User: The target is poly(A) polymerase from Lachnospiraceae, or possibly one domain of it: MRKLKKDTDLAKFLIAVKACKNDVFFDSNEGDILNLASTLSQYVFCSIAGKESILENGSVRCVNEEDYSLLADFLCED

The starting design is an 89-residue minibinder: SPYEALMSPVTRRKYRLVAKLLRAAAEAAGVSADELVSELARKIISSKLARLFVDSALEQAEEAKRRGEVPEAAFARRFKATFDKILGQ

Co-folded model of the target and the binder:
């Protein structure tokens, strides 16, 4: 599973997500799914950024496997 | 919204209050208010993250009131600043 690195610049991460060819999801450890391509989901994602445990316990999932190369600098393997 | 019938009275009141904030934010950022509010209605029913966002937005609205600000305007400024930083113009 791929997780956001600690202290990731979320704005730069979401800009990189926008450059992906297909959808990118944030999967919470409680079964919530945010499509990070949607405007509301991006704002929701940024608004929970101050709750570091939520971000640390979730994972990032690309529909297109090639898109992981665009996000590699922001992600670490679990 | 057809999803309003599925909400508890407490959730529906929160949804309606945050929907006002989102409409002001959409206007300021030049995005569709109807799309944002519809997405909120769908997510607030089933997503804990969306409900946490709603509670955070309402807390920020109360803080704006305590500062003597209009909550909709304060929310719209923060939303537009975030939107411009991430999504560009």
């Amino acid at each position: 599973m791929r997780k956001l690195k600690k202290d990731t610049d979320l704005a730069k991460f979401l800009i990189a997500v926008k450059a992906c060819k297909n959808d990118v999801f944030f999967d919470s450890n409680e079964g919530d799914i945010l499509n990070l391509a949607s405007t509301l989901s991006q704002y929701v994602f940024c608004s929970i950024a101050g709750k570091e445990s939520i971000l640390e316990n979730g994972s990032v999932r690309c529909v297109n496997e090639e898109d992981y190369s665009l996000l590699a600098d922001f992600l670490c393997e679990d | 919204s057809p999803y309003e019938a599925l909400m508890s009275p407490v959730t529906r009141r929160k949804y309606r209050l945050v929907a006002k904030l989102l409409r002001a934010a959409a206007e300021a950022a030049g995005v569709s208010a109807d799309e944002l509010v519809s997405e909120l209605a769908r997510k607030i029913i089933s997503s804990k993250l969306a409900r946490l966002f709603v509670d955070s937005a309402l807390e920020q609205a109360e803080e704006a009131k305590r500062r003597g600000e209009v909550p909709e305007a304060a929310f719209a400024r923060r939303f537009k600043a975030t939107f411009d930083k991430i999504l560009g113009q």

Where do they meet?

Reply: The binder covers a helical patch around target Leu40, Tyr43 and Val44, with its Phe53, Phe75 and Phe79 gathered on the tyrosine. On one side it reaches the target strands carrying Phe26, Asp32 and Leu34, and on the other the helix carrying Ala11, Leu14 and Lys18. All structures and binding effects here are computed, not measured.

User: The first trial puts arginine in place of both binder Leu40 and Leu52, which graze target Leu40 and Ile54 respectively. How does that look for binding?

Reply: Very poor; predicted binding deteriorates sharply, and the starting design remains the current lead. No reliable complex emerges. Long, charged side chains probably fit badly beside this hydrophobic surface, though neither substitution can be blamed individually.

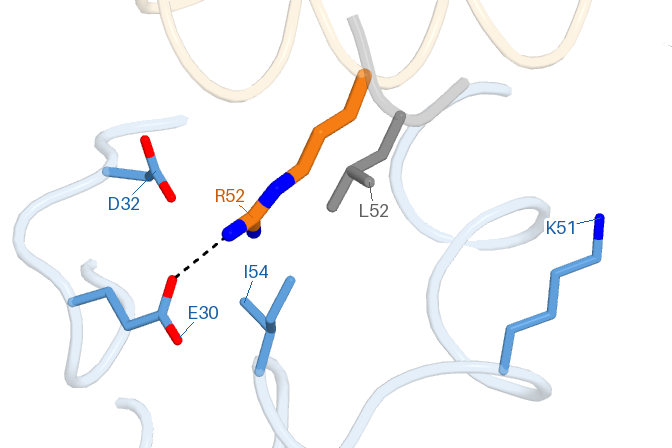
Arginine in place of binder Leu52, with the old side chain gray, the new one orange, and target Glu30, Asp32, Lys51 and Ile54 blue. The close-ups each come from a single predicted structure, whose polar contacts are dashed; the discussion ignores those that don't recur across predictions.

User: Binder Leu49 nestles against target Phe26, Asp32, Leu34, Ile48 and Ile54, with a backbone hydrogen bond to Asp32, while binder Ile86 touches target Ala11 and Leu14. What are glutamate in place of Leu49 and valine in place of Ile86 likely to do?

Reply: Likely diminish binding greatly, so both are dropped. The prediction finds no dependable arrangement. Burying a charge among hydrophobic residues is a plausible cause, but the shorter valine may contribute too.

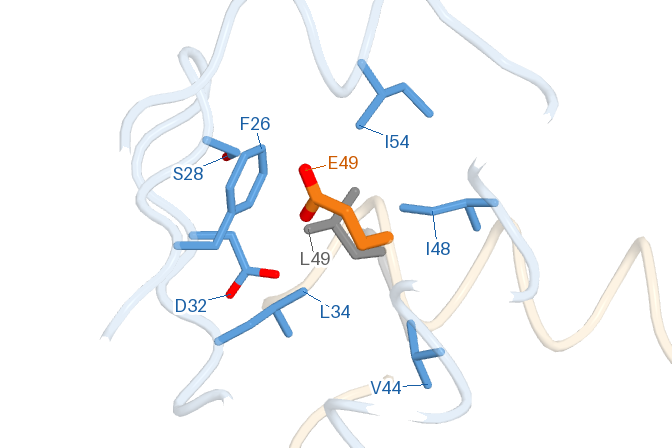
Glutamate in place of binder Leu49, with target residues including Phe26, Leu34, Ile48 and Ile54.

User: Binder Glu39 hydrogen-bonds to target Ser38 and Ser41 and rests against target Leu40. Does leucine in its place leave binding unchanged?

Reply: No, predicted binding goes down, and glutamate stays. Leucine still touches target Leu40 but cannot bond to the serines, which probably explains the loss. Binder Leu22 also loses target Leu40, although binder Ser47 gains a hydrogen bond to target Asp32.

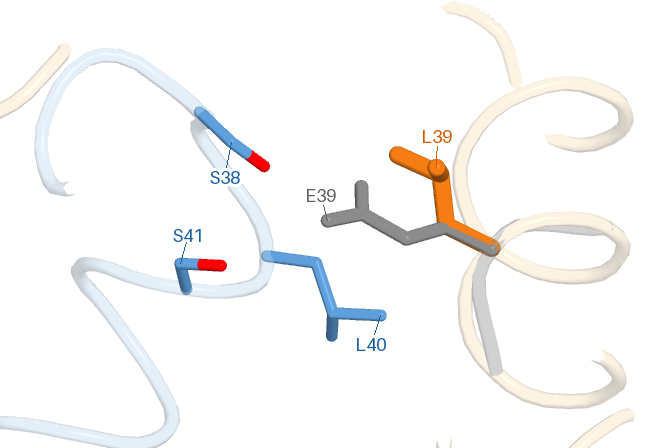
Leucine in place of binder Glu39, with target Ser38, Leu40 and Ser41.

User: How does isoleucine look in place of that same serine-bonding Glu39?

Reply: Very poor; modelled binding falls far below the current lead, with no trustworthy placement of the binder. Isoleucine also lacks a hydrogen-bonding side chain, and its branch near the backbone may fit less well than leucine's shape.

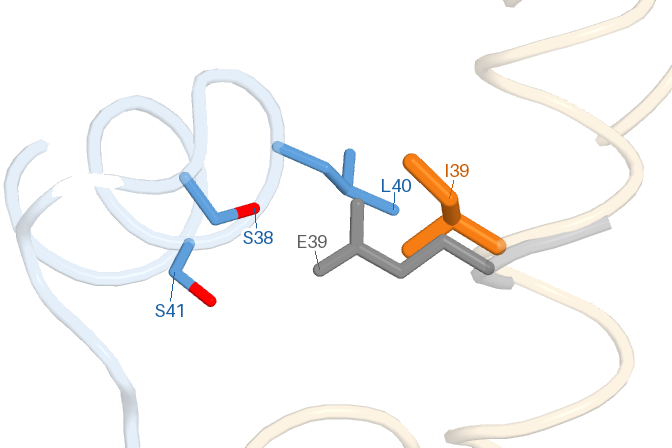
Isoleucine in place of binder Glu39, with target Ser38, Leu40 and Ser41.

User: Binder Ala73 has no lasting target contact. What's glutamate in its place likely to do?

Reply: Likely nothing much, so alanine stays. Glutamate makes no lasting contact either, presumably why the charge is tolerated. Binder Leu40 settles against target Leu40 without evident benefit.

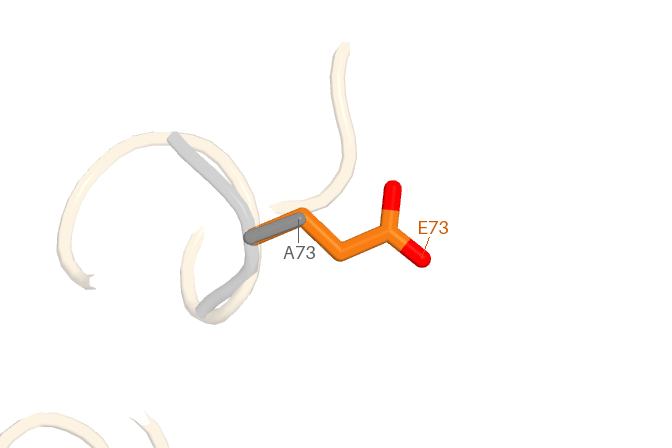
Glutamate in place of binder Ala73, with no target residue close enough to draw.

User: Binder Ser56 also lacks a steady partner. Does isoleucine in its place leave binding unchanged?

Reply: No, predicted binding goes up, making this the current lead. Ile56 reaches target Ile48 and Lys51, and binder Leu52 joins it on Ile48, so a broader hydrophobic patch is the likely reason. Elsewhere, binder Ile86 trades target Ala11 for Gln42, binder Lys48 packs less against target Glu30, and binder Leu87 loses its backbone hydrogen bond to target Lys18.

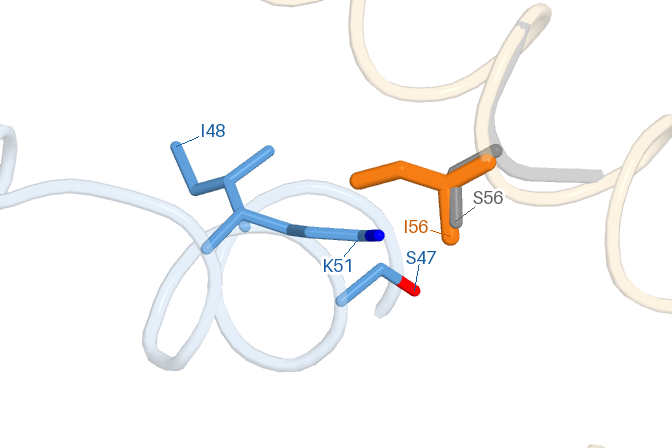
Isoleucine in place of binder Ser56, with target Ser47, Ile48 and Lys51.

User: Binder Lys85 lies against target Ala11. How does tryptophan look in its place?

Reply: Poor; computed binding deteriorates, and lysine is kept. Tryptophan touches the same alanine and gains no partner for its bulk. The contacts alone don't explain the decline.

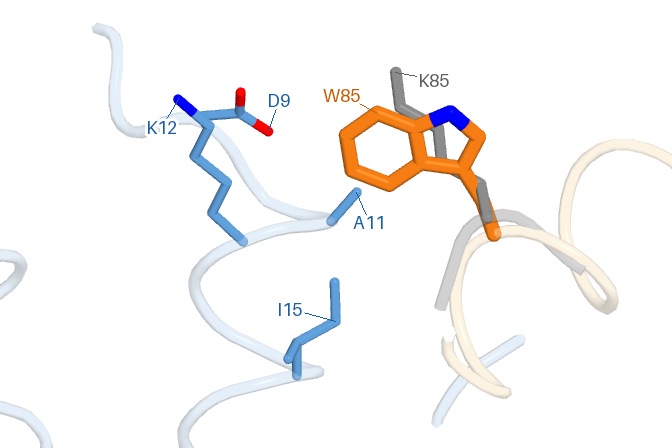
Tryptophan in place of binder Lys85, with target Asp9, Ala11, Lys12 and Ile15.

User: Binder Ala25 has no steady target contact, and binder Leu87 now only brushes target Lys18. What are glycine in place of Ala25 and asparagine in place of Leu87 likely to do?

Reply: Likely enhance binding greatly, by the prediction, and both enter the current lead. Asn87 hydrogen-bonds to Lys18, and an amide plausibly suits that charged partner better than leucine does. Gly25 makes no steady contact, but neither substitution is tested alone, so the credit cannot be divided.

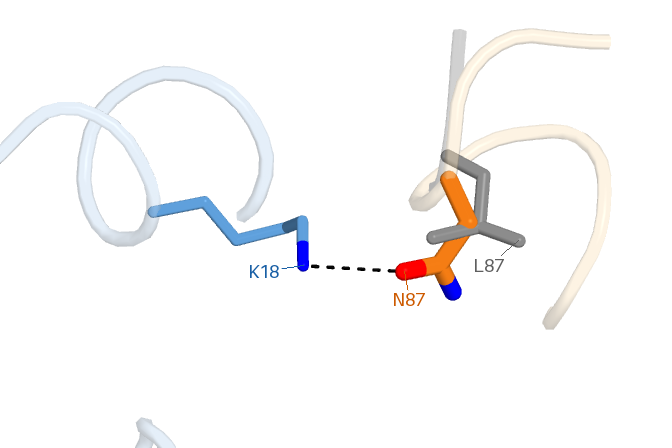
Asparagine in place of binder Leu87, with target Lys18.

User: Binder Phe53 contacts target Tyr43, Val44 and Ser47, and binder Phe75 also meets Tyr43. Do valine in place of Phe53 and glutamine in place of Phe75 leave binding unchanged?

Reply: No, predicted binding goes down steeply, so both rings stay. Val53 retains only Val44, and Gln75 just skims target Tyr43 and Ser47. Binder Leu49 and Leu52 also lose target Ile48, and new contacts elsewhere don't compensate. Together, the substitutions probably open up the aromatic cluster around Tyr43.

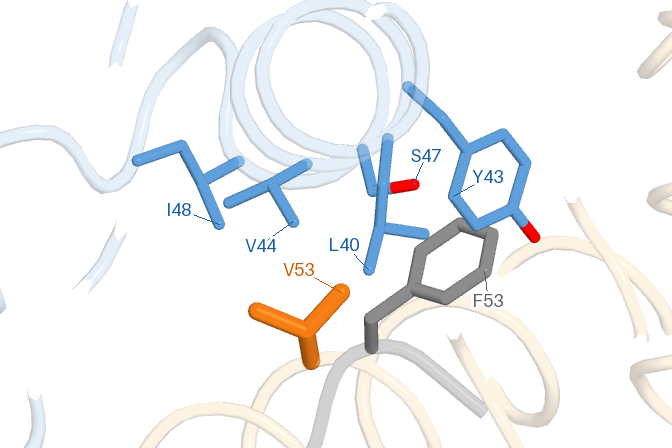
Valine in place of binder Phe53, with target Leu40, Tyr43, Val44, Ser47 and Ile48.

User: The binder's own Ser47, in a loop, lightly touches target Asp32. How does asparagine look in its place?

Reply: Promising: predicted binding improves, and this becomes the current lead. Asn47 lies against Asp32 and hydrogen-bonds to the backbone of target Ile33, suggesting that the longer polar side chain reaches the strand better. Binder Lys48 now presses on Asp32 too, while binder Leu49 gains target Ser28 but loses its backbone bond to Asp32.

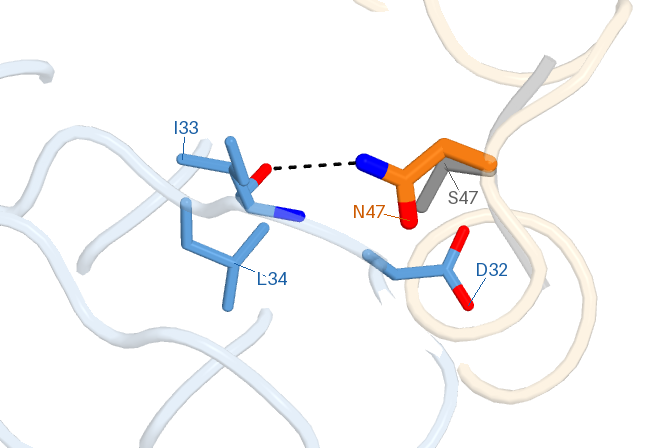
Asparagine in place of binder Ser47, with target Asp32, Ile33 and Leu34.

User: Binder Phe83 rests on target Thr39. What's methionine in its place likely to do?

Reply: Likely very little, and phenylalanine stays. Methionine keeps Thr39 and adds target Tyr43, while binder Lys85 loses target Ala11. Either large hydrophobic side chain seems adequate.

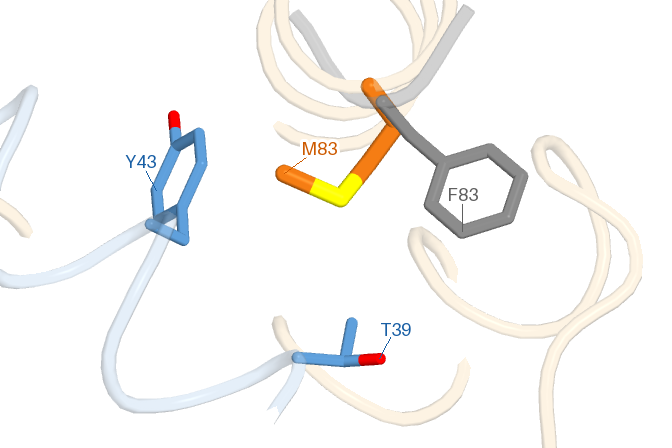
Methionine in place of binder Phe83, with target Thr39 and Tyr43.

User: Binder Arg66 has no regular target contact. Does lysine in its place leave binding unchanged?

Reply: Yes, essentially unchanged in the prediction, so the current lead stands. Lysine preserves the charge and likewise finds no partner.

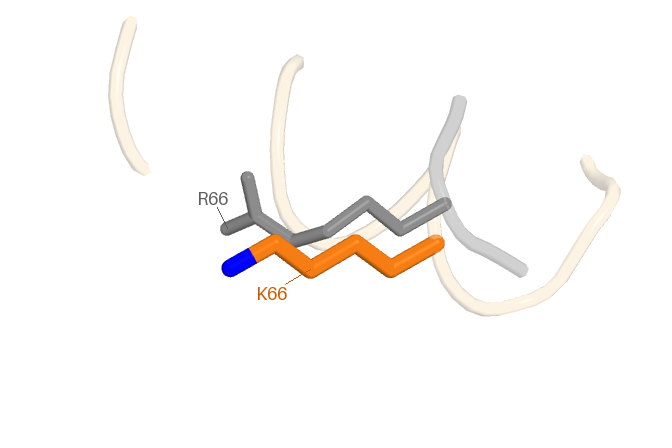
Lysine in place of binder Arg66, with no target residue near enough to show.

User: How does lysine look in place of binder Leu17, another residue without steady target contact?

Reply: Unremarkable, with expected binding about the same, and it isn't adopted. Lysine also stays off the interface, which probably explains the indifference.

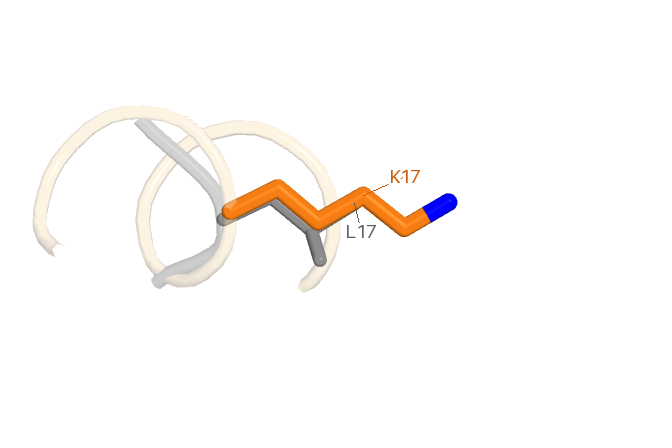
Lysine in place of binder Leu17, with no target residue within drawing range.

User: Binder Asn47 touches target Asp32 and bonds to the Ile33 backbone. What's phenylalanine in its place likely to do?

Reply: Likely diminish binding, the prediction says, so asparagine remains. The ring still meets Asp32 but cannot form the hydrogen bond, and binder Lys48 and Leu49 revert to earlier contacts. Alongside the serine comparison, this suggests that polar reach matters more than size.

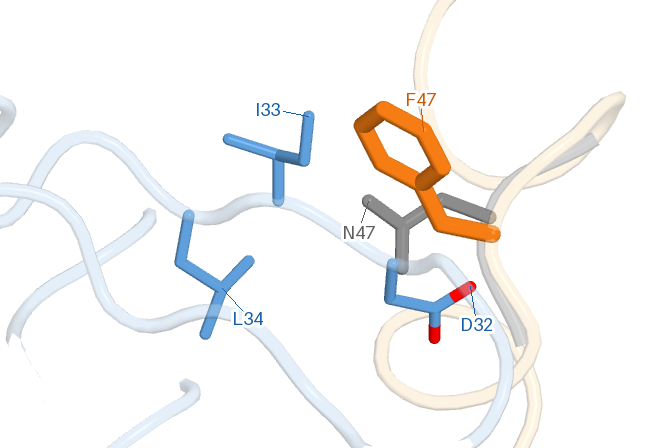
Phenylalanine in place of binder Asn47, with target Asp32, Ile33 and Leu34.

User: Binder Thr82 sits against target Tyr43 and Cys46. Does methionine in its place leave binding unchanged?

Reply: Yes, computed binding is about the same, and threonine stays. Methionine touches the same pair, so its extra length apparently adds little.

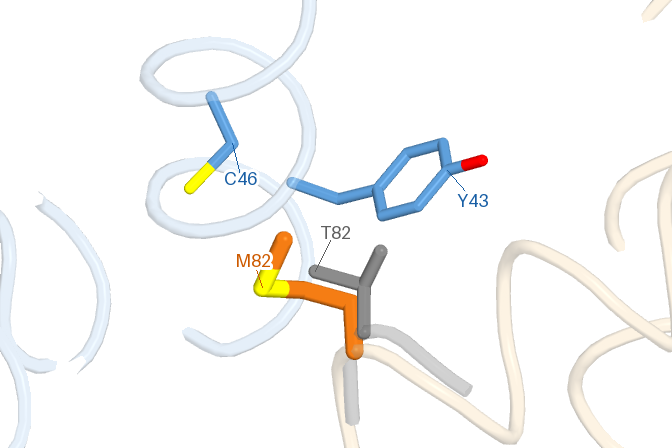
Methionine in place of binder Thr82, with target Tyr43 and Cys46.

User: How does isoleucine look in place of Thr82, against that same pair?

Reply: Unremarkable, with predicted binding level with the current lead, which stands. Both contacts persist, suggesting that threonine's hydroxyl is dispensable.

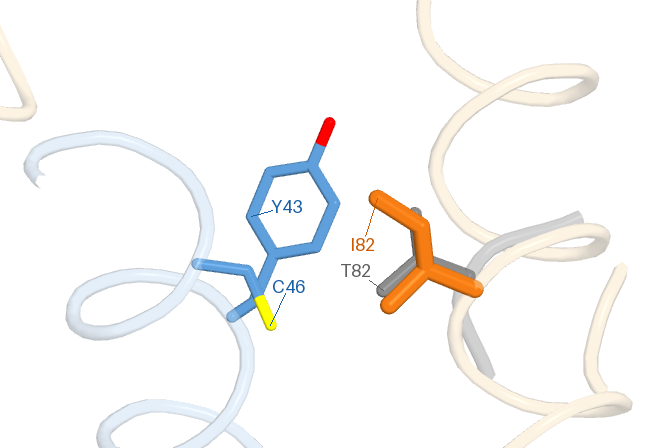
Isoleucine in place of binder Thr82, with target Tyr43 and Cys46.

User: Binder Arg78 just grazes target Tyr43. What's lysine in its place likely to do?

Reply: Likely nothing, and arginine is retained. Lysine offers the same charge and glancing contact, so the target probably encounters little difference.

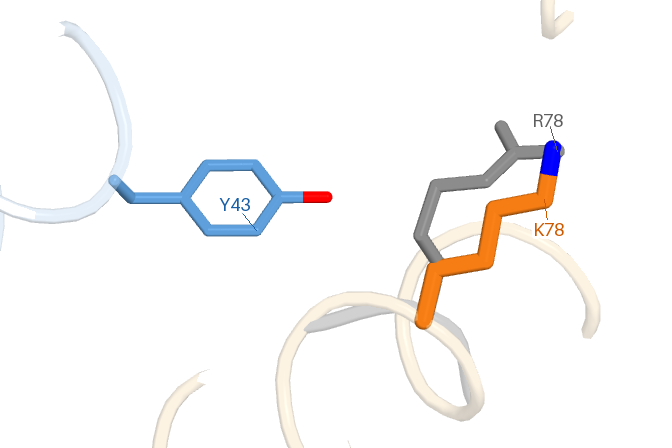
Lysine in place of binder Arg78, with target Tyr43.

User: Which design is best overall?

Reply: The one carrying Gly25, Asn47, Ile56 and Asn87, which has a confidently modelled interface and is predicted to bind far better than the start: SPYEALMSPVTRRKYRLVAKLLRAGAEAAGVSADELVSELARKIISNKLARLFVDIALEQAEEAKRRGEVPEAAFARRFKATFDKINGQ

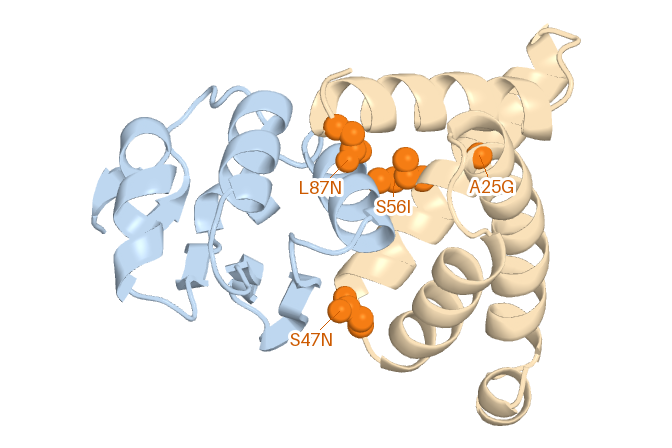
The whole final complex, with the target pale blue, the binder pale orange and the side chains that differ from the start as orange spheres.

User: What does this target want from a binder?

Reply: The predictions favor a hydrophobic center with well-placed polar partners around it. In the center, binder Phe53 and Phe75 help enclose target Tyr43, while aliphatic Leu49, Leu52 and Ile56 cover target Ile48 and its surroundings. Around it, they favor binder Glu39 bonding to target Ser38 and Ser41, and binder Asn47 bonding to the target's Ile33 backbone. Binder Asn87 facing target Lys18 is favored too, though only tested with Gly25.

Binder positions 82 and 83 tolerate the hydrophobic alternatives tried, and the substitutions at 17, 66, 73 and 78 make little difference. The predictions argue against nonpolar side chains at 39 or 47 and tryptophan at 85. From paired substitutions, they also discourage charges at 40, 49 and 52, and removing the rings at 53 and 75.